# Designing a minibinder against ribosomal protein uL24

An exposed tyrosine, set on a strand among charged and hydrophobic neighbours, is the landmark of this site on the large ribosomal subunit protein uL24 from Neorickettsia. Every structure and outcome here is computed, so statements about binding describe the quality of a predicted interface and rest on no experiment.

Target sequence: MKRIVSGDQVKVISGNEAGKVGVVRKVLYSSVGRRKEVYVIVSDVNVRRFVKKTQAGKKFDAKSYPIAVSNVALLAGDGFVSKVGFKLKDGTKKRIFKRTAEFV

Starting binder sequence: GYREELERLFPNASREDLEEMERQAEAVERGEASPDDVKPPSELEDDQVAKYLHMLREAARRR

In silico complex, binder last:
């Protein structure tokens, strides 16, 4: 059962980007050894500049870089963060905002 | 250290990128840098960046 998915609005709660809000664009899964972690790309968060090689030479570009999912929290409709809970609806588990009990 | 693991995880990375990644991982392990402050090589795709950041967090845990 996934807690954070593409399209969710999240707030960064730790790290250099703490306090920023954005929409999750991509969810990335990583395994190193036996340890598994989840990373997210959040629009306009953790933006870094880089040089891209092209036919005409080098060009400067920017994109949002992954951050660990543990550094973000789901943002509820009232503008405050919430942990993710689950509730049965029509026999199927659905995500809820744990703090408000509303469906995500 | 980290060079063998980096070569396994990133077999197509240039020697220059591997050297930078190794330096960054060693700095993180020694507590001289945070995984949040690292600038991954620009050639890495999103999945590779996530894997690299994951490896850096493992390095930080070894402190």

That tyrosine is target Tyr39, and the third helix of the 63-residue binder lies across it. The binder loop leading into this helix runs past target Arg48, Phe50 and Tyr65. Each mutant is made from the running best and compared with it, beginning with the starting design.

## L53I

Binder Leu53, in the third helix, rests against target Tyr39 and Pro66. What happens when it becomes its isomer, isoleucine?

The mutant scores level with the starting design and is not kept. Ile53 meets the same residues, which suggests that this patch accepts either hydrophobic shape. Elsewhere, binder Lys39 loses a hydrogen bond to the backbone of target Arg49, at no evident cost.

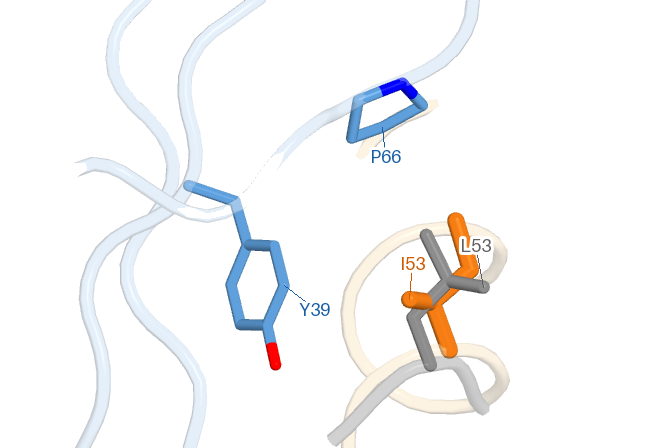
L53I beside target Tyr39 and Pro66, with the old side chain in gray, the new one in orange and target residues in blue. Dashes in these pictures mark polar contacts in a single prediction; the text goes by what most predictions agree on, which may be fewer bonds.

## M55T

Binder Met55, also in the third helix, only grazes target Val32. How does a smaller, polar threonine fare here?

Predicted affinity is essentially unchanged, and methionine stays. Thr55 makes the same glancing contact, so probably neither side chain contributes much.

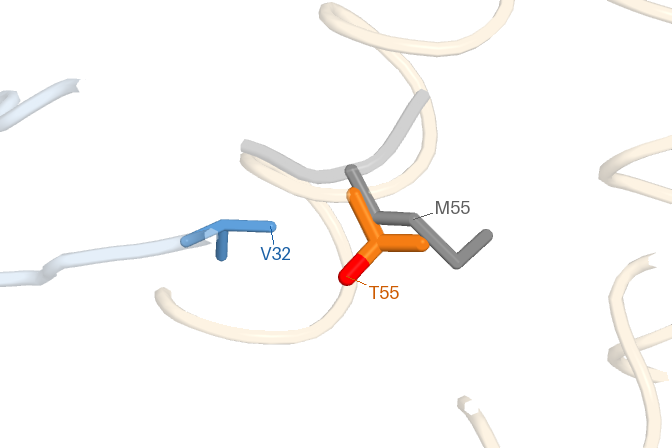
M55T beside target Val32.

## H54E

From the third helix, binder His54 hydrogen-bonds to target Ser30 and nestles among Ser31, Val32, Arg35, Lys36, Glu37 and Tyr39, with a backbone hydrogen bond to the last. What does glutamate do in its place?

The mutant scores far below the running best and is discarded. It has no reliable modelled placement, so its contacts cannot be read. A plausible explanation is that glutamate cannot fill the space as the flat ring does, and brings a negative charge near target Glu37.

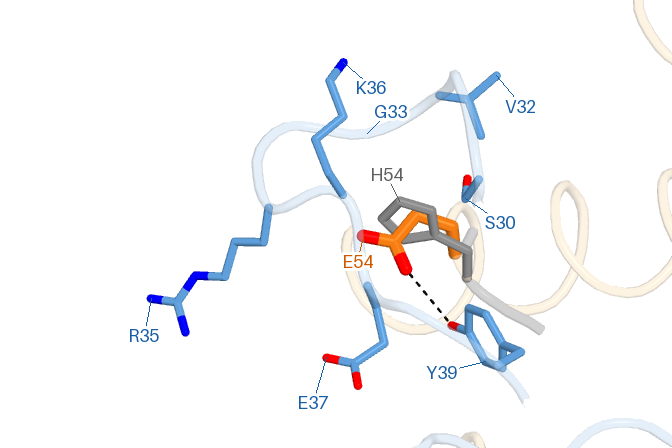
H54E with target Ser30, Val32, Arg35, Lys36, Glu37 and Tyr39.

## D36W

Binder Asp36 lies in the loop, just brushing target Asn16 and Arg48. What comes of placing a large tryptophan there?

The mutation is expected to reduce affinity and is dropped. Trp36 spreads over target Gly15, Asn16, Glu17, Asn46 and Ile67 and makes a backbone hydrogen bond to Arg48. These added contacts do not explain the decline, though covering a mostly polar surface with a bulky ring may cost more in lost hydration than it returns.

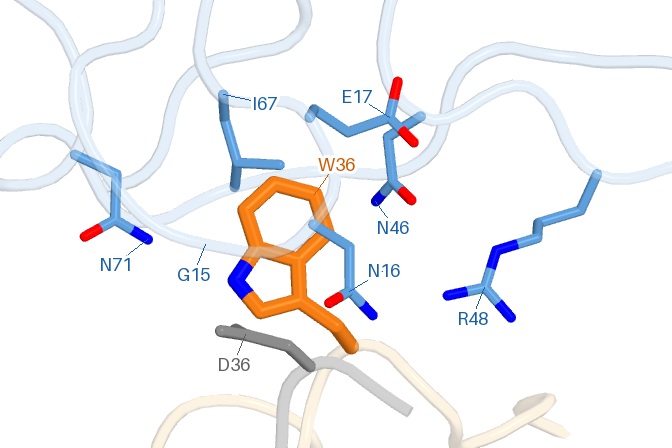
D36W among target Gly15, Asn16, Glu17, Asn46, Arg48 and Ile67.

## K51R

Binder Lys51, in the third helix, skims target Ser30, Ser31 and Val32. Does it matter if arginine carries the positive charge instead?

The two designs are about equal by the score, so lysine remains. Arg51 adds a hydrogen bond to the backbone of target Ser31, but at the rim of an interface such a bond may simply replace one made with water.

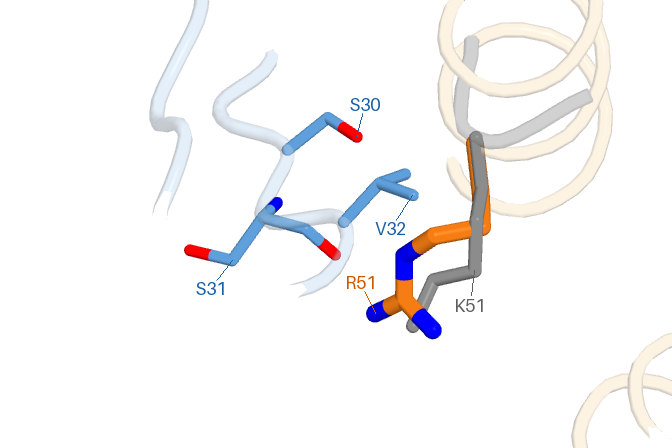
K51R next to target Ser30, Ser31 and Val32.

## D46Y

Early in the third helix, binder Asp46 forms salt bridges with target Lys26 and Lys63 and sits against Leu28 and Ile41. How does tyrosine suit this mix of charged and nonpolar neighbours?

Predicted affinity is much lower, and the mutant is set aside. Tyr46 still touches target Leu28 and Ile41 and hydrogen-bonds to the backbone of Ser64, but the salt bridges are gone. The likely problem is that a neutral ring leaves the target's lysines without a countercharge.

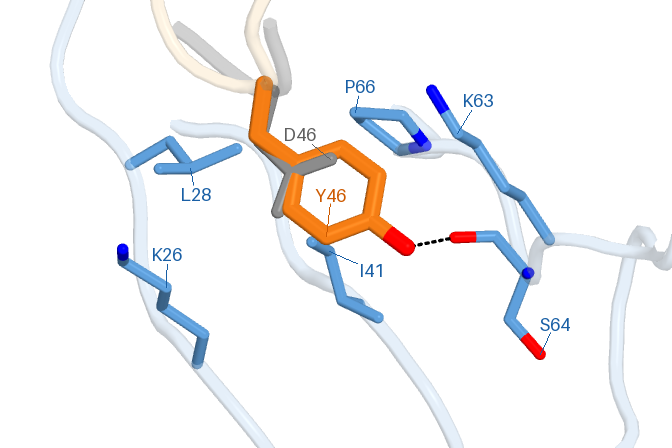
D46Y with target Lys26, Leu28, Ile41, Lys63 and Ser64.

## R57F

Binder Arg57, in the third helix, lies along target Tyr39 and hydrogen-bonds to it. What if phenylalanine offers that tyrosine an aromatic neighbour?

This mutant is inferior by the score, and arginine is retained. Phe57 hardly reaches target Tyr39 and cannot supply the hydrogen bond. Arginine's length and polar tip seem to suit the position better than a rigid ring.

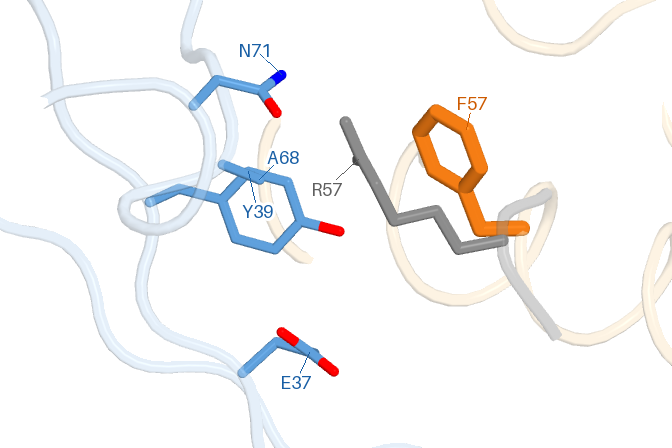
R57F near target Glu37, Tyr39, Ala68 and Asn71.

## S42I

In the loop, binder Ser42 leans on target Phe50. How does the design respond to a hydrophobic isoleucine here?

It scores below the running best, so the mutation goes no further. Ile42 has no consistent contact with the target, and binder Glu43 meets target Phe50 instead. This suggests that the bulky, branched side chain shifts the loop.

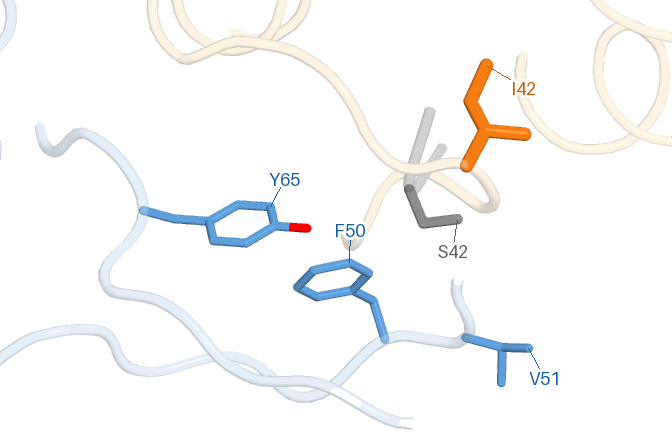
S42I with target Phe50, Val51 and Tyr65.

## E58F

Binder Glu58, in the third helix, touches target Val32 and forms a salt bridge with Arg35, while lying close to the like charge of Glu37. What is the net effect of an uncharged phenylalanine?

Predicted affinity is lower, and glutamate stays. Phe58 keeps only a contact with target Arg35. The salt bridge and the contact with target Val32 apparently outweigh any relief from repulsion.

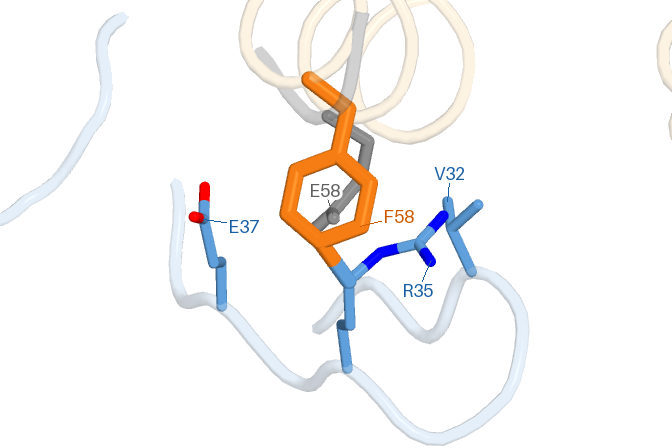
E58F beside target Val32, Arg35 and Glu37.

## M55R

Binder Met55 has only its faint contact with target Val32. What does a long, positively charged arginine do at this helix position?

The mutant scores above the starting design and becomes the running best. Arg55 settles against target Val32, perhaps using a reach that threonine and methionine lack.

The model also changes farther away. Binder Glu20, in the second helix, gains a salt bridge with target Arg48, binder Asp36 hydrogen-bonds to target Asn71, and binder Asp37 to the backbone of target Asn16. Meanwhile, binder Lys39 loses its bond to target Arg49, and binder His54 its contact with target Arg35. The gain may therefore owe as much to a reseated binder as to the local contact.

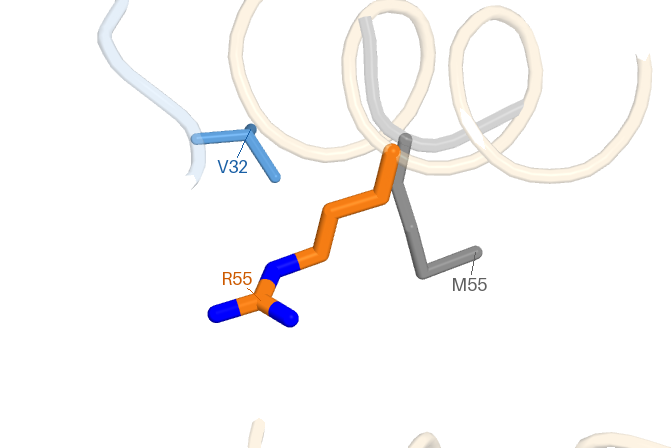
M55R beside target Val32.

## D37K

In the running best, which now carries M55R, binder Asp37 in the loop touches target Asn16 and hydrogen-bonds to its backbone. What follows from reversing the charge with lysine?

The mutation is expected to reduce affinity sharply and is rejected. Lys37 makes only passing contact with target Asn16 and Arg48, and the links from binder Glu20 to target Arg48 and from binder Asp36 to target Asn71 disappear. Lysine's side chain cannot accept a hydrogen bond as aspartate's does, which probably unseats this part of the loop.

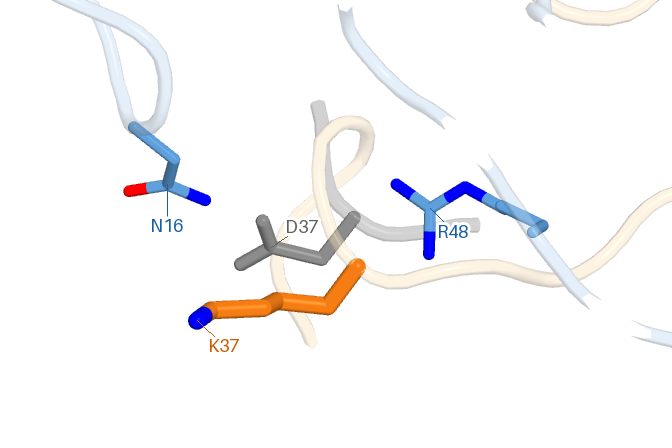
D37K near target Asn16 and Arg48, with the old binder laid onto the new pose.

## D37E

Glutamate has the same charge as binder Asp37 and is one carbon longer. How does that exchange play out against target Asn16?

The mutant is far inferior by the score, leaving aspartate in place. Glu37 loses the bond to the backbone of target Asn16 and only grazes that residue and Arg48. The salt bridge from binder Glu20 goes again. Charge alone is evidently not enough, and the position seems to need aspartate's short reach too.

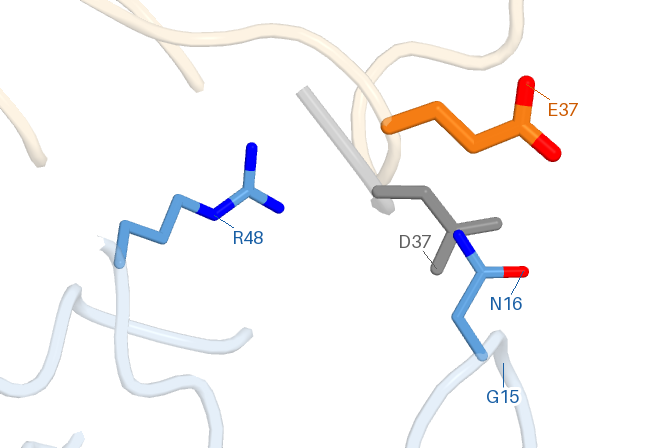
D37E near target Gly15, Asn16 and Arg48.

## D46S

Binder Asp46 pairs with target Lys26 and Lys63, alongside Leu28 and Ile41. What happens with a small, neutral serine?

Predicted affinity falls far below that of the running best, which stands. The binder's position on the target is too uncertain to assign contacts. Since a small replacement suffers as the large tyrosine does, the missing charge is a likelier cause than size.

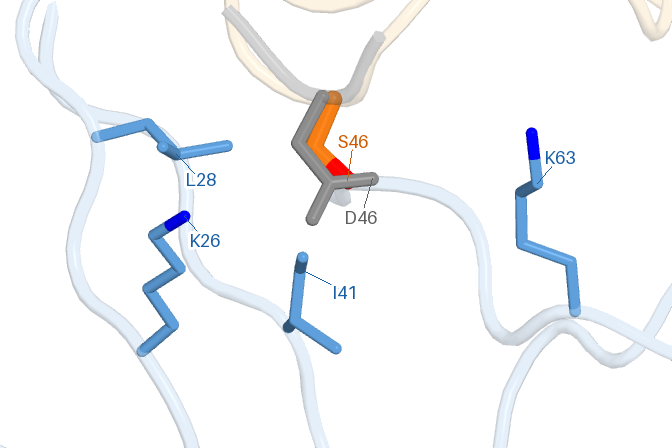
D46S with target Lys26, Leu28, Ile41 and Lys63.

## D46Q

Glutamine offers a polar amide where binder Asp46 presents a carboxylate to target Lys26 and Lys63. How do the two compare?

Glutamine scores far below aspartate and is not adopted. Gln46 touches target Ile41 and hydrogen-bonds to the backbone of Ser64, but forms no salt bridge, and binder Glu20 also parts from target Arg48. Tyrosine, serine and glutamine all point to a need for negative charge beside the target's lysines.

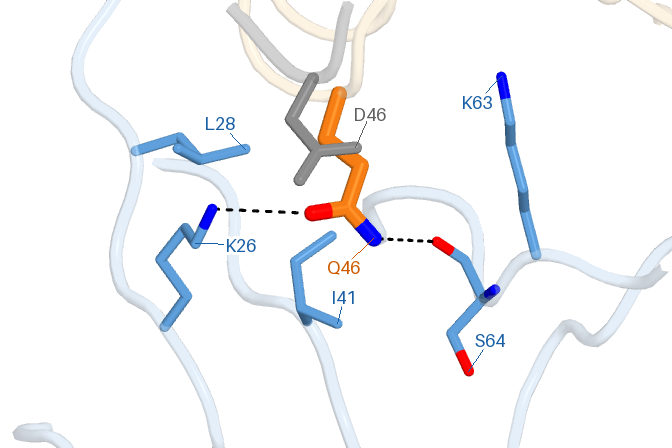
D46Q among target Lys26, Leu28, Ile41, Lys63 and Ser64.

## S42P

In the running best, binder Ser42 touches target Phe50 and makes backbone hydrogen bonds to Lys63 and Tyr65. What does proline do to this stretch of loop?

The mutation is expected to enhance affinity, and M55R+S42P becomes the running best. Pro42 keeps the contact with target Phe50 and the backbone bond to Lys63, though not the one to Tyr65. Binder Asp37 gains a further hydrogen bond to target Asn16. Proline restricts the backbone and may hold the loop in a shape that fits. Hydrophobicity alone is an unlikely reason, given the result with isoleucine.

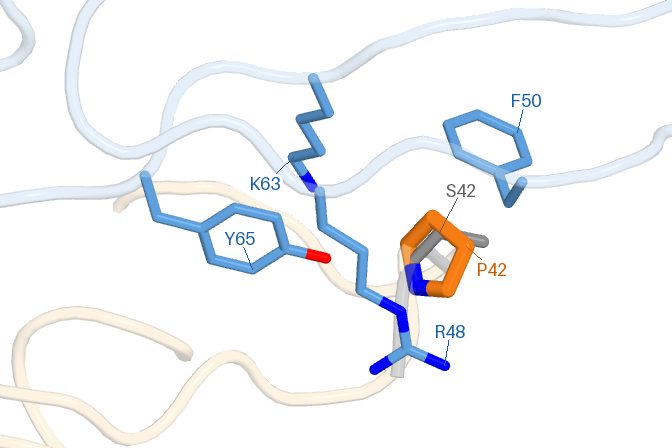
S42P with target Arg48, Phe50, Lys63 and Tyr65.

## A50M

Binder Ala50, in the third helix, faces target Leu28 and Tyr39. What is the effect of extending it to methionine?

The mutant is inferior to M55R+S42P by the score, so alanine stays. Met50 keeps those contacts and reaches target Tyr29 and Ser30 as well. However, binder Leu53 leaves target Tyr39, and binder His54 leaves target Ser31 and Val32. Despite new hydrogen bonds from binder His54 and Glu58, the extra bulk seems to push the helix out of its close fit.

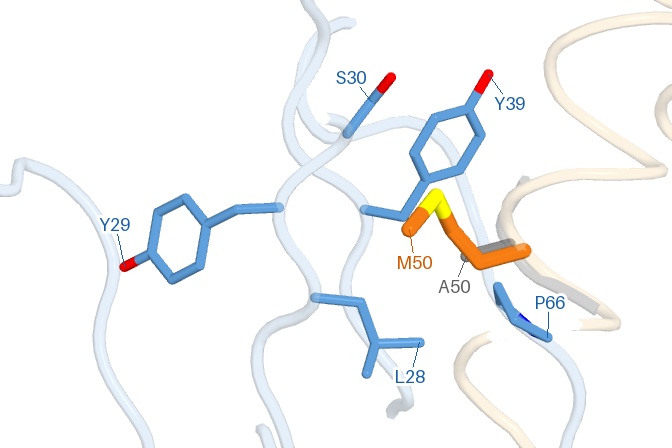
A50M against target Leu28, Tyr29, Ser30, Tyr39 and Pro66.

## K39I

Binder Lys39, in the loop, now lies against target Asn46, Val47, Arg48 and Tyr65, with a backbone hydrogen bond to Arg48. How does a shorter, branched isoleucine behave there?

Predicted affinity is far lower, and the running best is unchanged. Ile39 finds no lasting contact with the target, and binder Glu20, Asp36 and Asp37 each lose an interaction. Lysine's long, flexible chain probably follows this surface in a way that isoleucine cannot.

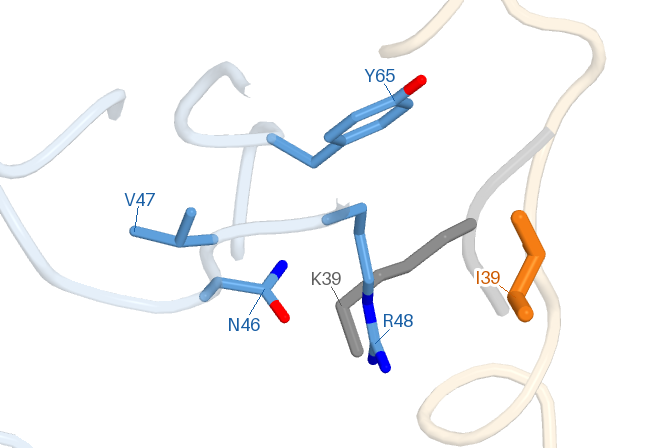
K39I with target Asn46, Val47, Arg48 and Tyr65.

## K39Y

What if tyrosine, with its ring and polar tip, replaces binder Lys39 along target Asn46, Val47, Arg48 and Tyr65?

The mutant scores far below the running best and is left behind. Tyr39 hydrogen-bonds to target Asn46 and Arg48 and still touches Tyr65. Yet the backbone bonds from binder positions 39 and 40 to target Arg48 vanish, as does the salt bridge from binder Glu20. Both replacements suggest that the loop's fit depends on a slender side chain here, and possibly on its positive charge.

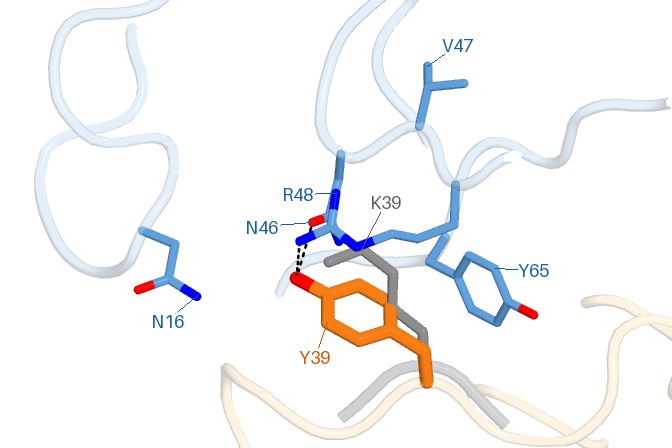
K39Y near target Asn16, Asn46, Val47, Arg48 and Tyr65.

## P40Y

Binder Pro40, in the loop, rests on target Tyr65 and makes backbone hydrogen bonds to it and to Arg48. What results from a change to tyrosine?

The mutation is expected to reduce affinity greatly, so proline is kept. Tyr40 still meets target Tyr65, but the backbone bonds are lost, along with interactions made by binder Glu20, Asp36 and Asp37. Proline's constrained backbone likely helps to position the surrounding loop.

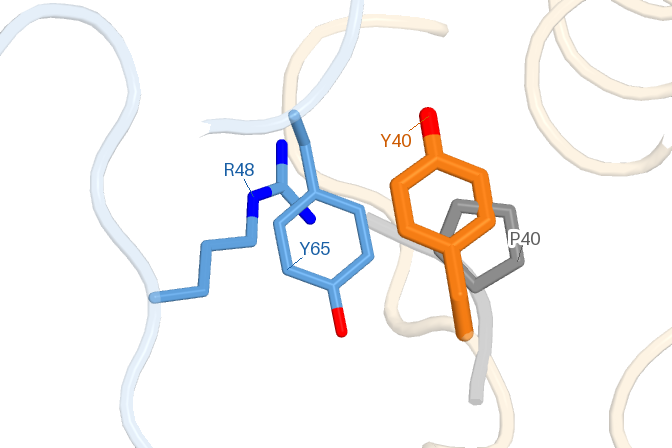
P40Y beside target Arg48 and Tyr65.

## The final design: M55R+S42P

The best design overall carries M55R+S42P. It scores far above the starting design, and its interface is predicted with confidence.

Final binder sequence: GYREELERLFPNASREDLEEMERQAEAVERGEASPDDVKPPPELEDDQVAKYLHRLREAARRR

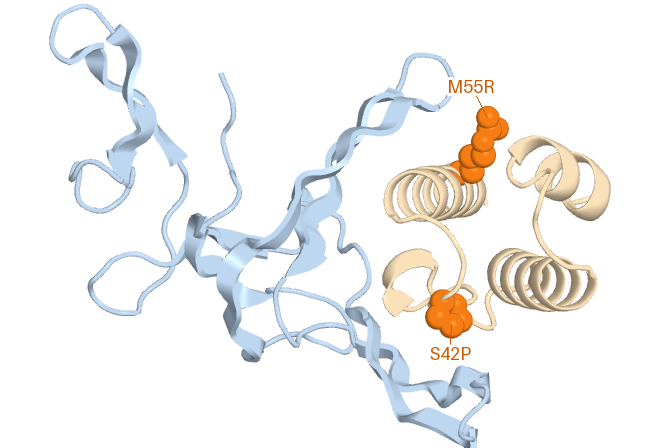
The whole final complex, with the target in pale blue, the binder in pale orange and the side chains changed by M55R+S42P as orange spheres.

## What this target wants from a binder

Along the binder's third helix, the predictions favor aspartate at 46 to pair with target Lys26 and Lys63, and histidine at 54 between target Ser30 and Tyr39. Every replacement tried at these positions carries a large penalty. The preferred supporting residues are a small alanine at 50, leucine or isoleucine at 53, arginine at 55 against target Val32, and glutamate at 58 opposite target Arg35. Arginine is also preferred at binder position 57, where in the final model it pairs with target Glu37, touches Ala68 and hydrogen-bonds to Ser70. Binder position 51 accepts lysine or arginine.

In the binder's loop, the predictions favor a short aspartate at 37 for target Asn16, a flexible lysine at 39, and prolines at 40 and 42 against target Tyr65 and Phe50. Together these appear to align the loop for backbone hydrogen bonds to target Arg48, Lys63 and Tyr65.

The predictions argue against neutralizing binder position 46, lengthening 37, crowding 50, placing isoleucine at 39 or 42, or swapping the polar residues at 36, 39, 57 and 58 for aromatic ones. On this target, extra modelled contacts seldom make up for a lost salt bridge or a disturbed loop.